# A nanobody against SH3 domain-binding glutamic acid-rich-like protein

The nanobody covers a patch of SH3 domain-binding glutamic acid-rich-like protein that runs from the end of a helix through a short loop and along an exposed strand, with the target's C-terminus to one side.

Target sequence: MVIKVYIASSTGYIAIKKHQQAVVSFLEANRISFQEVDITMLEEQRQWMYRNIPKDKQPEKGNPPPPQIFNDDHYCGDYEDFFQSKEDNTVFAFLGLSERF

Starting nanobody: QVQLVESGGGLVQAGGSLRLSCAASRYIPGIRDMAWFRRAPGKEREFVAAIDWDSGSTYYADSVKGRFTISRDHAKNTVSLQMNSLRPEDTAVYYCAIDSSEIINGVRTRAHYWGQGTRVTVSA

Folding the sequences together gives this model.
Amino acid sequence: MVIKVYIASSTGYIAIKKHQQAVVSFLEANRISFQEVDITMLEEQRQWMYRNIPKDKQPEKGNPPPPQIFNDDHYCGDYEDFFQSKEDNTVFAFLGLSERF
Amino acid sequence: QVQLVESGGGLVQAGGSLRLSCAASRYIPGIRDMAWFRRAPGKEREFVAAIDWDSGSTYYADSVKGRFTISRDHAKNTVSLQMNSLRPEDTAVYYCAIDSSEIINGVRTRAHYWGQGTRVTVSA
């Protein structure tokens, strides 16, 4: 079981940078093991991400923006989903983790 | 599978000392720090002490400064906690934690390992 956060280190959009940092910072603060996958430099990983996001979660135009969160091959969600799970106090379920450590 | 094993817990009278030790069951590459946390009955887990693996810089919770000393052994990849002048409020289960980070082919892995804990009871 490995949490993966897909990020873009070379994004020019401040909102995306803030969203990526919010997810990474949350995982670190809660001492949750994870991988940071930089899709700027990892074309094969970027394509895997696009293929494995559910069709109903993909935008009509363009590509789904980072961050994108997976647990192994299971899609957890994007930043909006993550934020909502924190508001609902269900973030560990959102990540597919059994309980808070 | 990496498992952390704590040892050295037990029952001790107030004012006494104990030394906790923690070892990993197999090699962990990329260790950043090693730390001790504790959980007292009815309380949330709290930070006790940490040591930066490379520099040896140490950090302590205010409640244990001057009484506890964290140390590391590079050769054995172990961390220890010397606990002196123990008080009843130090009673808790003590957990070892290791934080590691590696970059392989552009993927950064942040791994957090936890022990199962060792019980420390300080009687009045």

All structures and binding changes here are computed, and none has been measured experimentally. Residues are numbered sequentially along each chain, without an antibody numbering scheme.

In the starting model, the binder's CDR3 loop lies along the strand, with R108, R110 and H112 hydrogen-bonding through their backbones to target E36, F34 and S33, respectively. Framework residues meet target R31 and F101. Each candidate makes substitutions in the best binder so far, the incumbent, and is compared with it.

## CDR3 along the target strand

How does the starting design respond to V107H+A111H?

Prediction: The modelled interaction gets weaker. Binder V107 originally rests against target Q35, and A111 grazes target S33. With both histidines, the binder cannot be placed reliably, and neither substitution can be blamed alone.

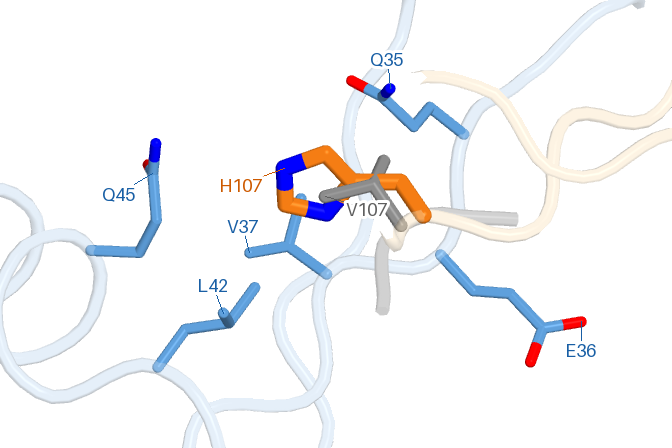
V107H is shown with the old side chain in gray, the new in orange, and target Q35, E36, V37, L42 and Q45 in blue. Dashes in these pictures mark polar contacts in a single prediction; the description keeps to bonds found in a majority of the models.

What does R108K do?

Prediction: Predicted affinity is essentially unchanged, so the incumbent stays. Lysine keeps the positive charge and the backbone hydrogen bond to target E36, and adds some packing there to no evident benefit.

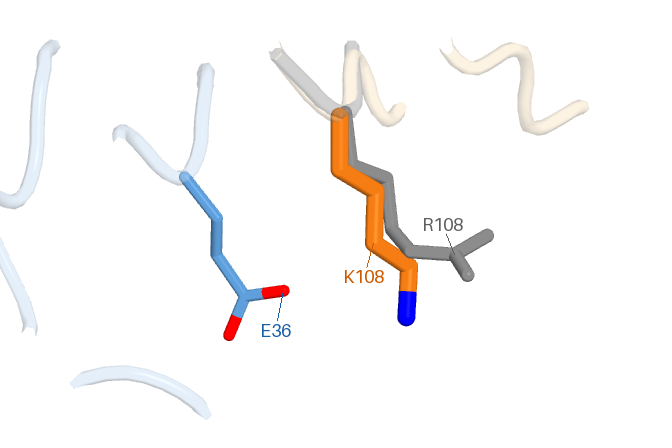
R108K appears beside target E36.

How does R110L fare?

Prediction: It is about level by the score and is not kept. Leucine gives up salt bridges to target E28 and E36, but lies against E28 and F34 and retains the backbone bond to F34. That packing, or a new salt bridge from binder D99 to target R31, may offset the loss.

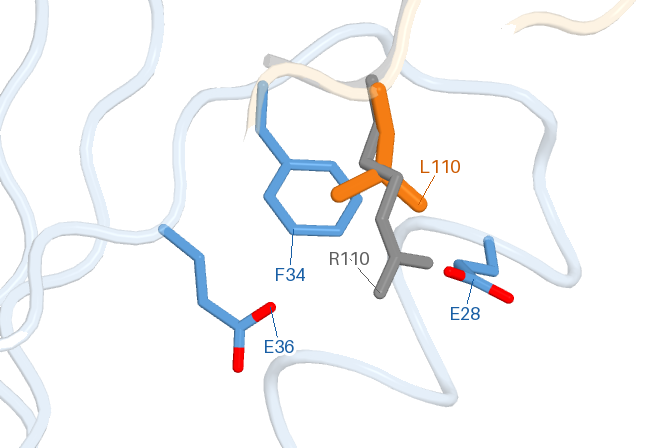
R110L is drawn with target E28, F34 and E36.

What follows from T109S?

Prediction: The calculation has no clear preference, and threonine stays. Serine preserves the hydrogen bond to target Q35 but loses the packing against it, suggesting that threonine's methyl group contributes little.

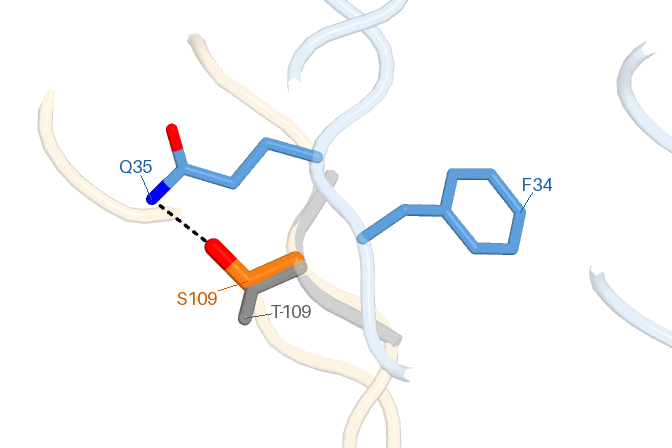
T109S is shown near target F34 and Q35.

What is the effect of A111G?

Prediction: Predicted binding holds steady, leaving the incumbent in place. Glycine, like alanine, only brushes target S33. A salt bridge appears between binder D99 and target R31, without a net gain.

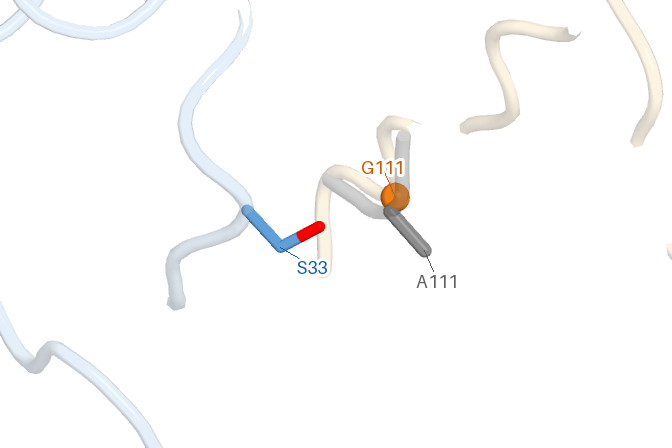
A111G appears beside target S33.

How does R108W compare?

Prediction: It is disfavored by the calculation. Arginine's backbone pairs with target E36, whereas the tryptophan variant has no dependable placement. Since lysine is tolerated, a flexible, positive side chain probably suits this acidic neighbor better than a bulky ring.

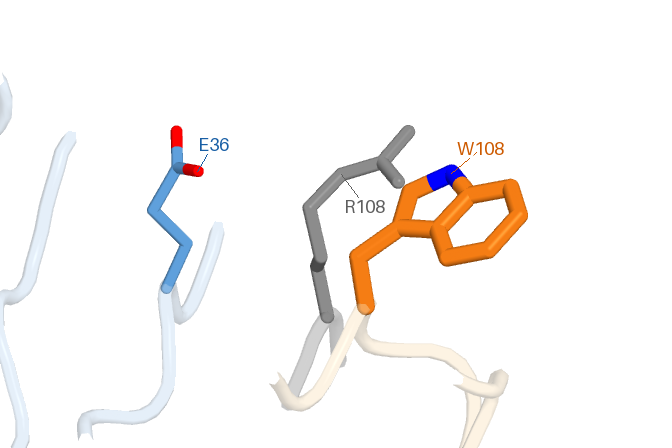
R108W is overlaid on the earlier design's pose, beside target E36.

What happens with V107D?

Prediction: Predicted affinity decreases. Valine leans on target Q35, but the new model is too uncertain to assign contacts. A negative charge may be costly near the target's hydrophobic V37 and L42 and acidic D38.

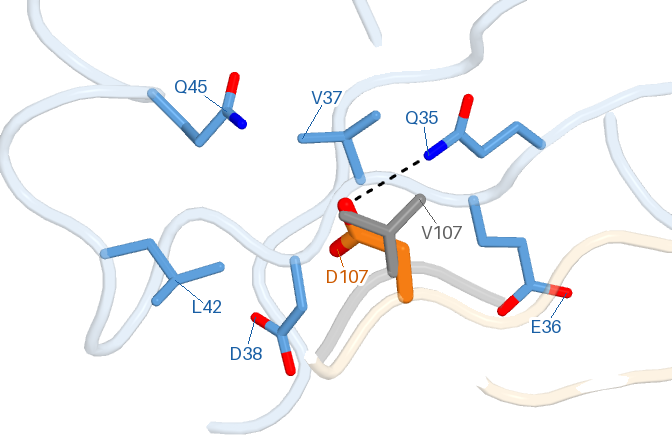
V107D is shown with target residues including Q35, V37, D38 and L42.

What about V107T at the same position?

Prediction: The modelled interaction is about as strong as before, so valine stays. Threonine maintains the contact with target Q35, while binder R108 gains packing against target E36. Being uncharged and shaped like valine may explain its tolerance.

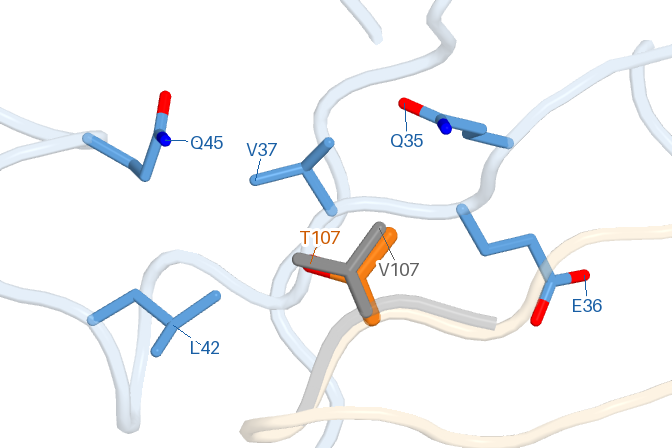
V107T is drawn with target Q35, E36, V37, L42 and Q45.

## Around target S33 and Q35

How does A111Y fare?

Prediction: Predicted binding is weaker. Alanine hardly reaches target S33, yet with tyrosine no trustworthy arrangement emerges. There may be too little room for a ring, which would also fit the earlier histidine pair.

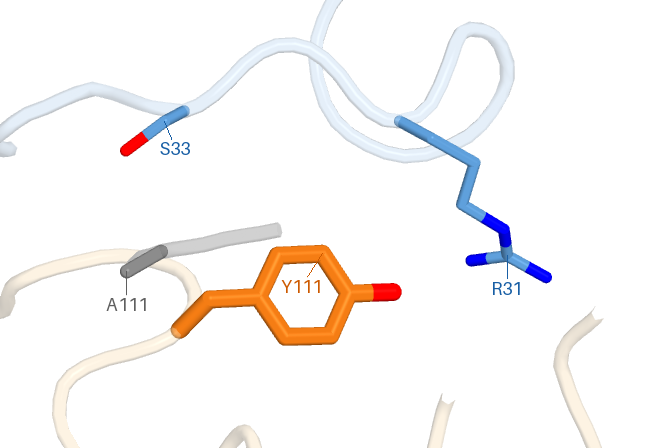
A111Y is shown near target R31 and S33.

What does A111N do?

Prediction: It is superior by the score and becomes the incumbent. Asparagine still only skims target S33, and binder T109 loses its hydrogen bond to target Q35. These contacts do not explain the gain.

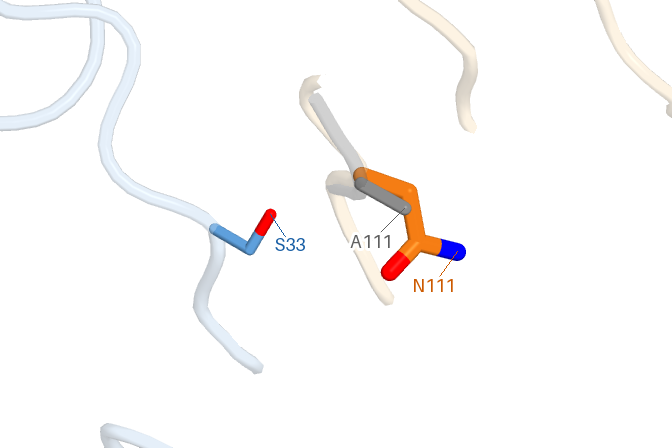
A111N appears beside target S33.

With N111 in place, what follows from T109I?

Prediction: The modelled interaction weakens. Threonine sits against target Q35, while the isoleucine variant cannot be positioned with confidence. Given serine's earlier tolerance, this site seems to prefer a small polar side chain.

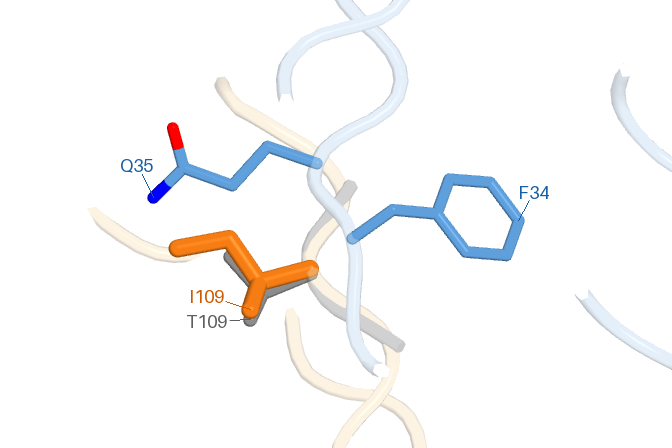
T109I is overlaid on the earlier design's pose, near target F34 and Q35.

## The target's helix end, loop and glutamates

What is the effect of H112F?

Prediction: Predicted affinity increases greatly, and F112 joins N111 in the incumbent. In the preceding model, histidine hydrogen-bonds to target E28 and touches R31 and I32. Phenylalanine loses that bond but nestles against target E28, R31, I32 and S33, keeping its backbone bond to S33.

The nonpolar ring probably suits a surface formed by isoleucine and the carbon stems of charged side chains. Elsewhere, binder D33 loses a salt bridge to target R31, and binder D99 no longer sits close to target E28, which may ease repulsion.

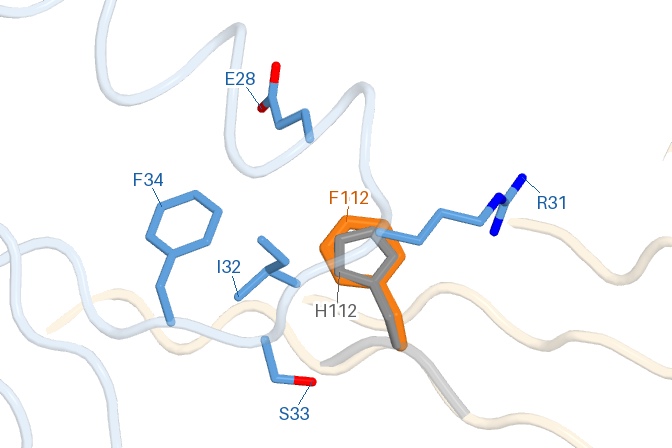
H112F is shown with target E28, R31, I32, S33 and F34.

How does this incumbent respond to R108E?

Prediction: Predicted binding is much weaker. In the incumbent, R108 forms a salt bridge with target E36 as well as the backbone bond. Glutamate keeps the backbone bond but puts like charges together, a likely penalty that a restored hydrogen bond from binder T109 to target Q35 does not offset.

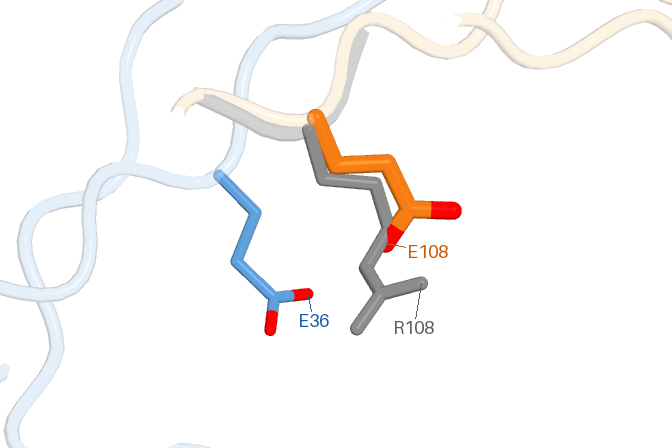
R108E appears beside target E36.

What happens with R108K+F112W?

Prediction: The pair is strongly disfavored by the calculation. Both backbone bonds survive, but lysine lacks the salt bridge to target E36, and tryptophan's packing shrinks to target R31 alone. A poorly fitting ring is plausible, though R108K was neutral only in a design without that salt bridge, so either substitution could contribute.

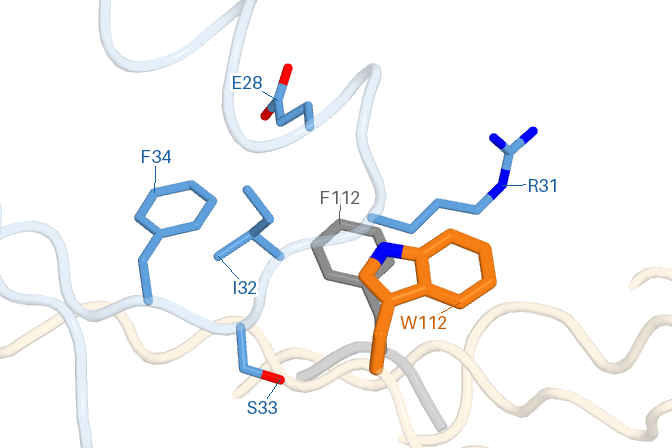
F112W is drawn with target E28, R31, I32, S33 and F34.

How does F112E compare?

Prediction: It is far inferior by the score. Glutamate and binder D33 both gain salt bridges to target R31, but the ring's packing against target E28 and S33 disappears. Nonpolar coverage appears to matter more here than charge pairing.

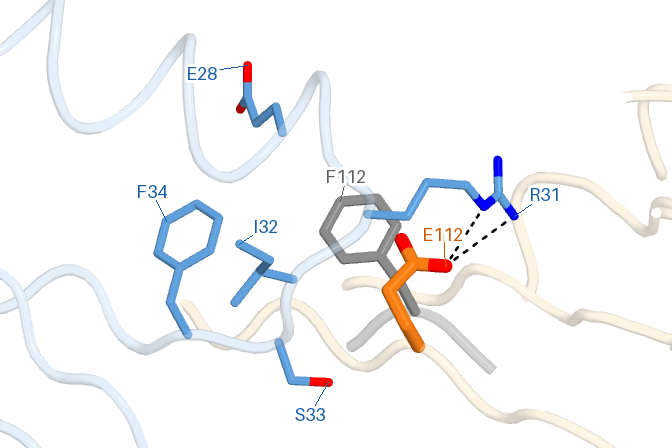
F112E is shown among target E28, R31, I32, S33 and F34.

## The target strand and the loop beyond it

What follows from V107F+R110P?

Prediction: Predicted affinity decreases sharply, and the binder's placement becomes uncertain. In the incumbent, V107 touches target Q35 and V37, while R110 forms a salt bridge with target E28 and a backbone bond with target F34. Proline has no amide hydrogen and could disrupt strand pairing, and phenylalanine could crowd its site, but their effects cannot be separated.

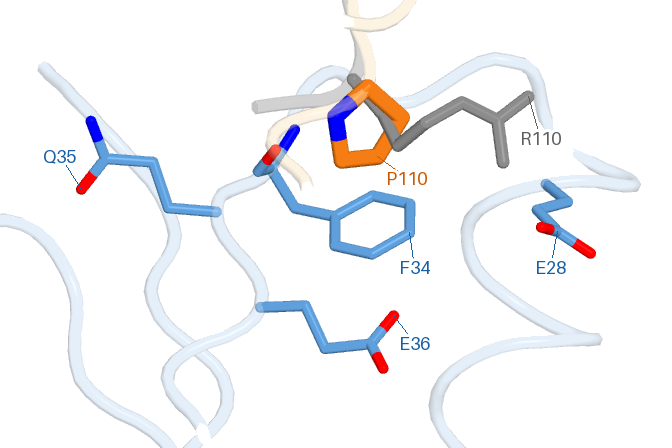
R110P is overlaid on the earlier design's pose, with target E28, F34, Q35 and E36.

What does G106A+V107I do?

Prediction: The modelled interaction gets stronger, and both substitutions are kept. Where glycine only grazes target L42, alanine rests against target M41 and L42 and makes a backbone hydrogen bond with D38. Isoleucine retains target Q35 and V37 and also reaches L42. Binder R108 gains a salt bridge to target E28 and packing against E36. Longer strand pairing and added hydrophobic contact probably help, though neither substitution is tested alone.

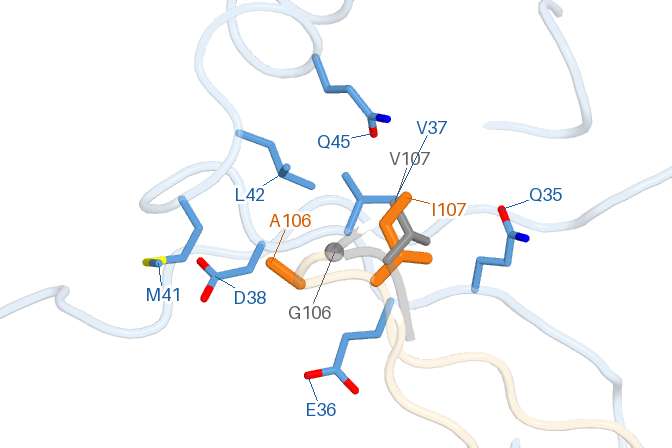
G106A+V107I is shown with target residues including Q35, V37, D38, M41 and L42.

## The whole interface

The best design overall carries G106A+V107I+A111N+H112F. Its predicted binding is much stronger than the starting design's, and its interface is modelled with moderate confidence.

Final nanobody: QVQLVESGGGLVQAGGSLRLSCAASRYIPGIRDMAWFRRAPGKEREFVAAIDWDSGSTYYADSVKGRFTISRDHAKNTVSLQMNSLRPEDTAVYYCAIDSSEIINAIRTRNFYWGQGTRVTVSA

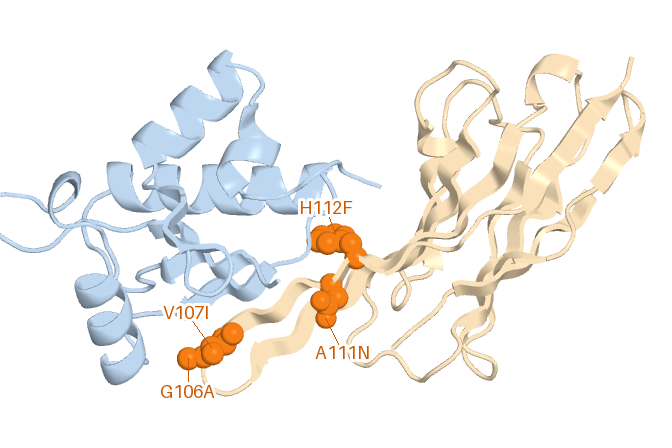
The final complex shows the target in pale blue and the binder in pale orange, with side chains that differ from the start as orange spheres.

The predictions favor a CDR3 that pairs with the target strand, the backbones of binder positions 106, 108 and 110 bonding to target D38, E36 and F34. The framework supports it, with F37 and W114 against target R31, and R39, R45, Y95 and W114 around target F101.

Among binder side chains, the clearest preference is phenylalanine at 112, against the target's helix end and loop. Alanine at 106 and isoleucine at 107 are favored together, beside the hydrophobic patch around target L42. Position 108 suits a positive residue facing the target's glutamates, while 110 accepts arginine or, in the starting design, leucine. Position 109 suits a small polar residue, and 111 does best with asparagine, for unclear reasons.

The predictions argue against negative charge at 107, 108 or 112, large rings at 108 or 111, and isoleucine at 109. Rings at 107, proline at 110 and tryptophan at 112 are also suspect, although each appears only alongside another substitution.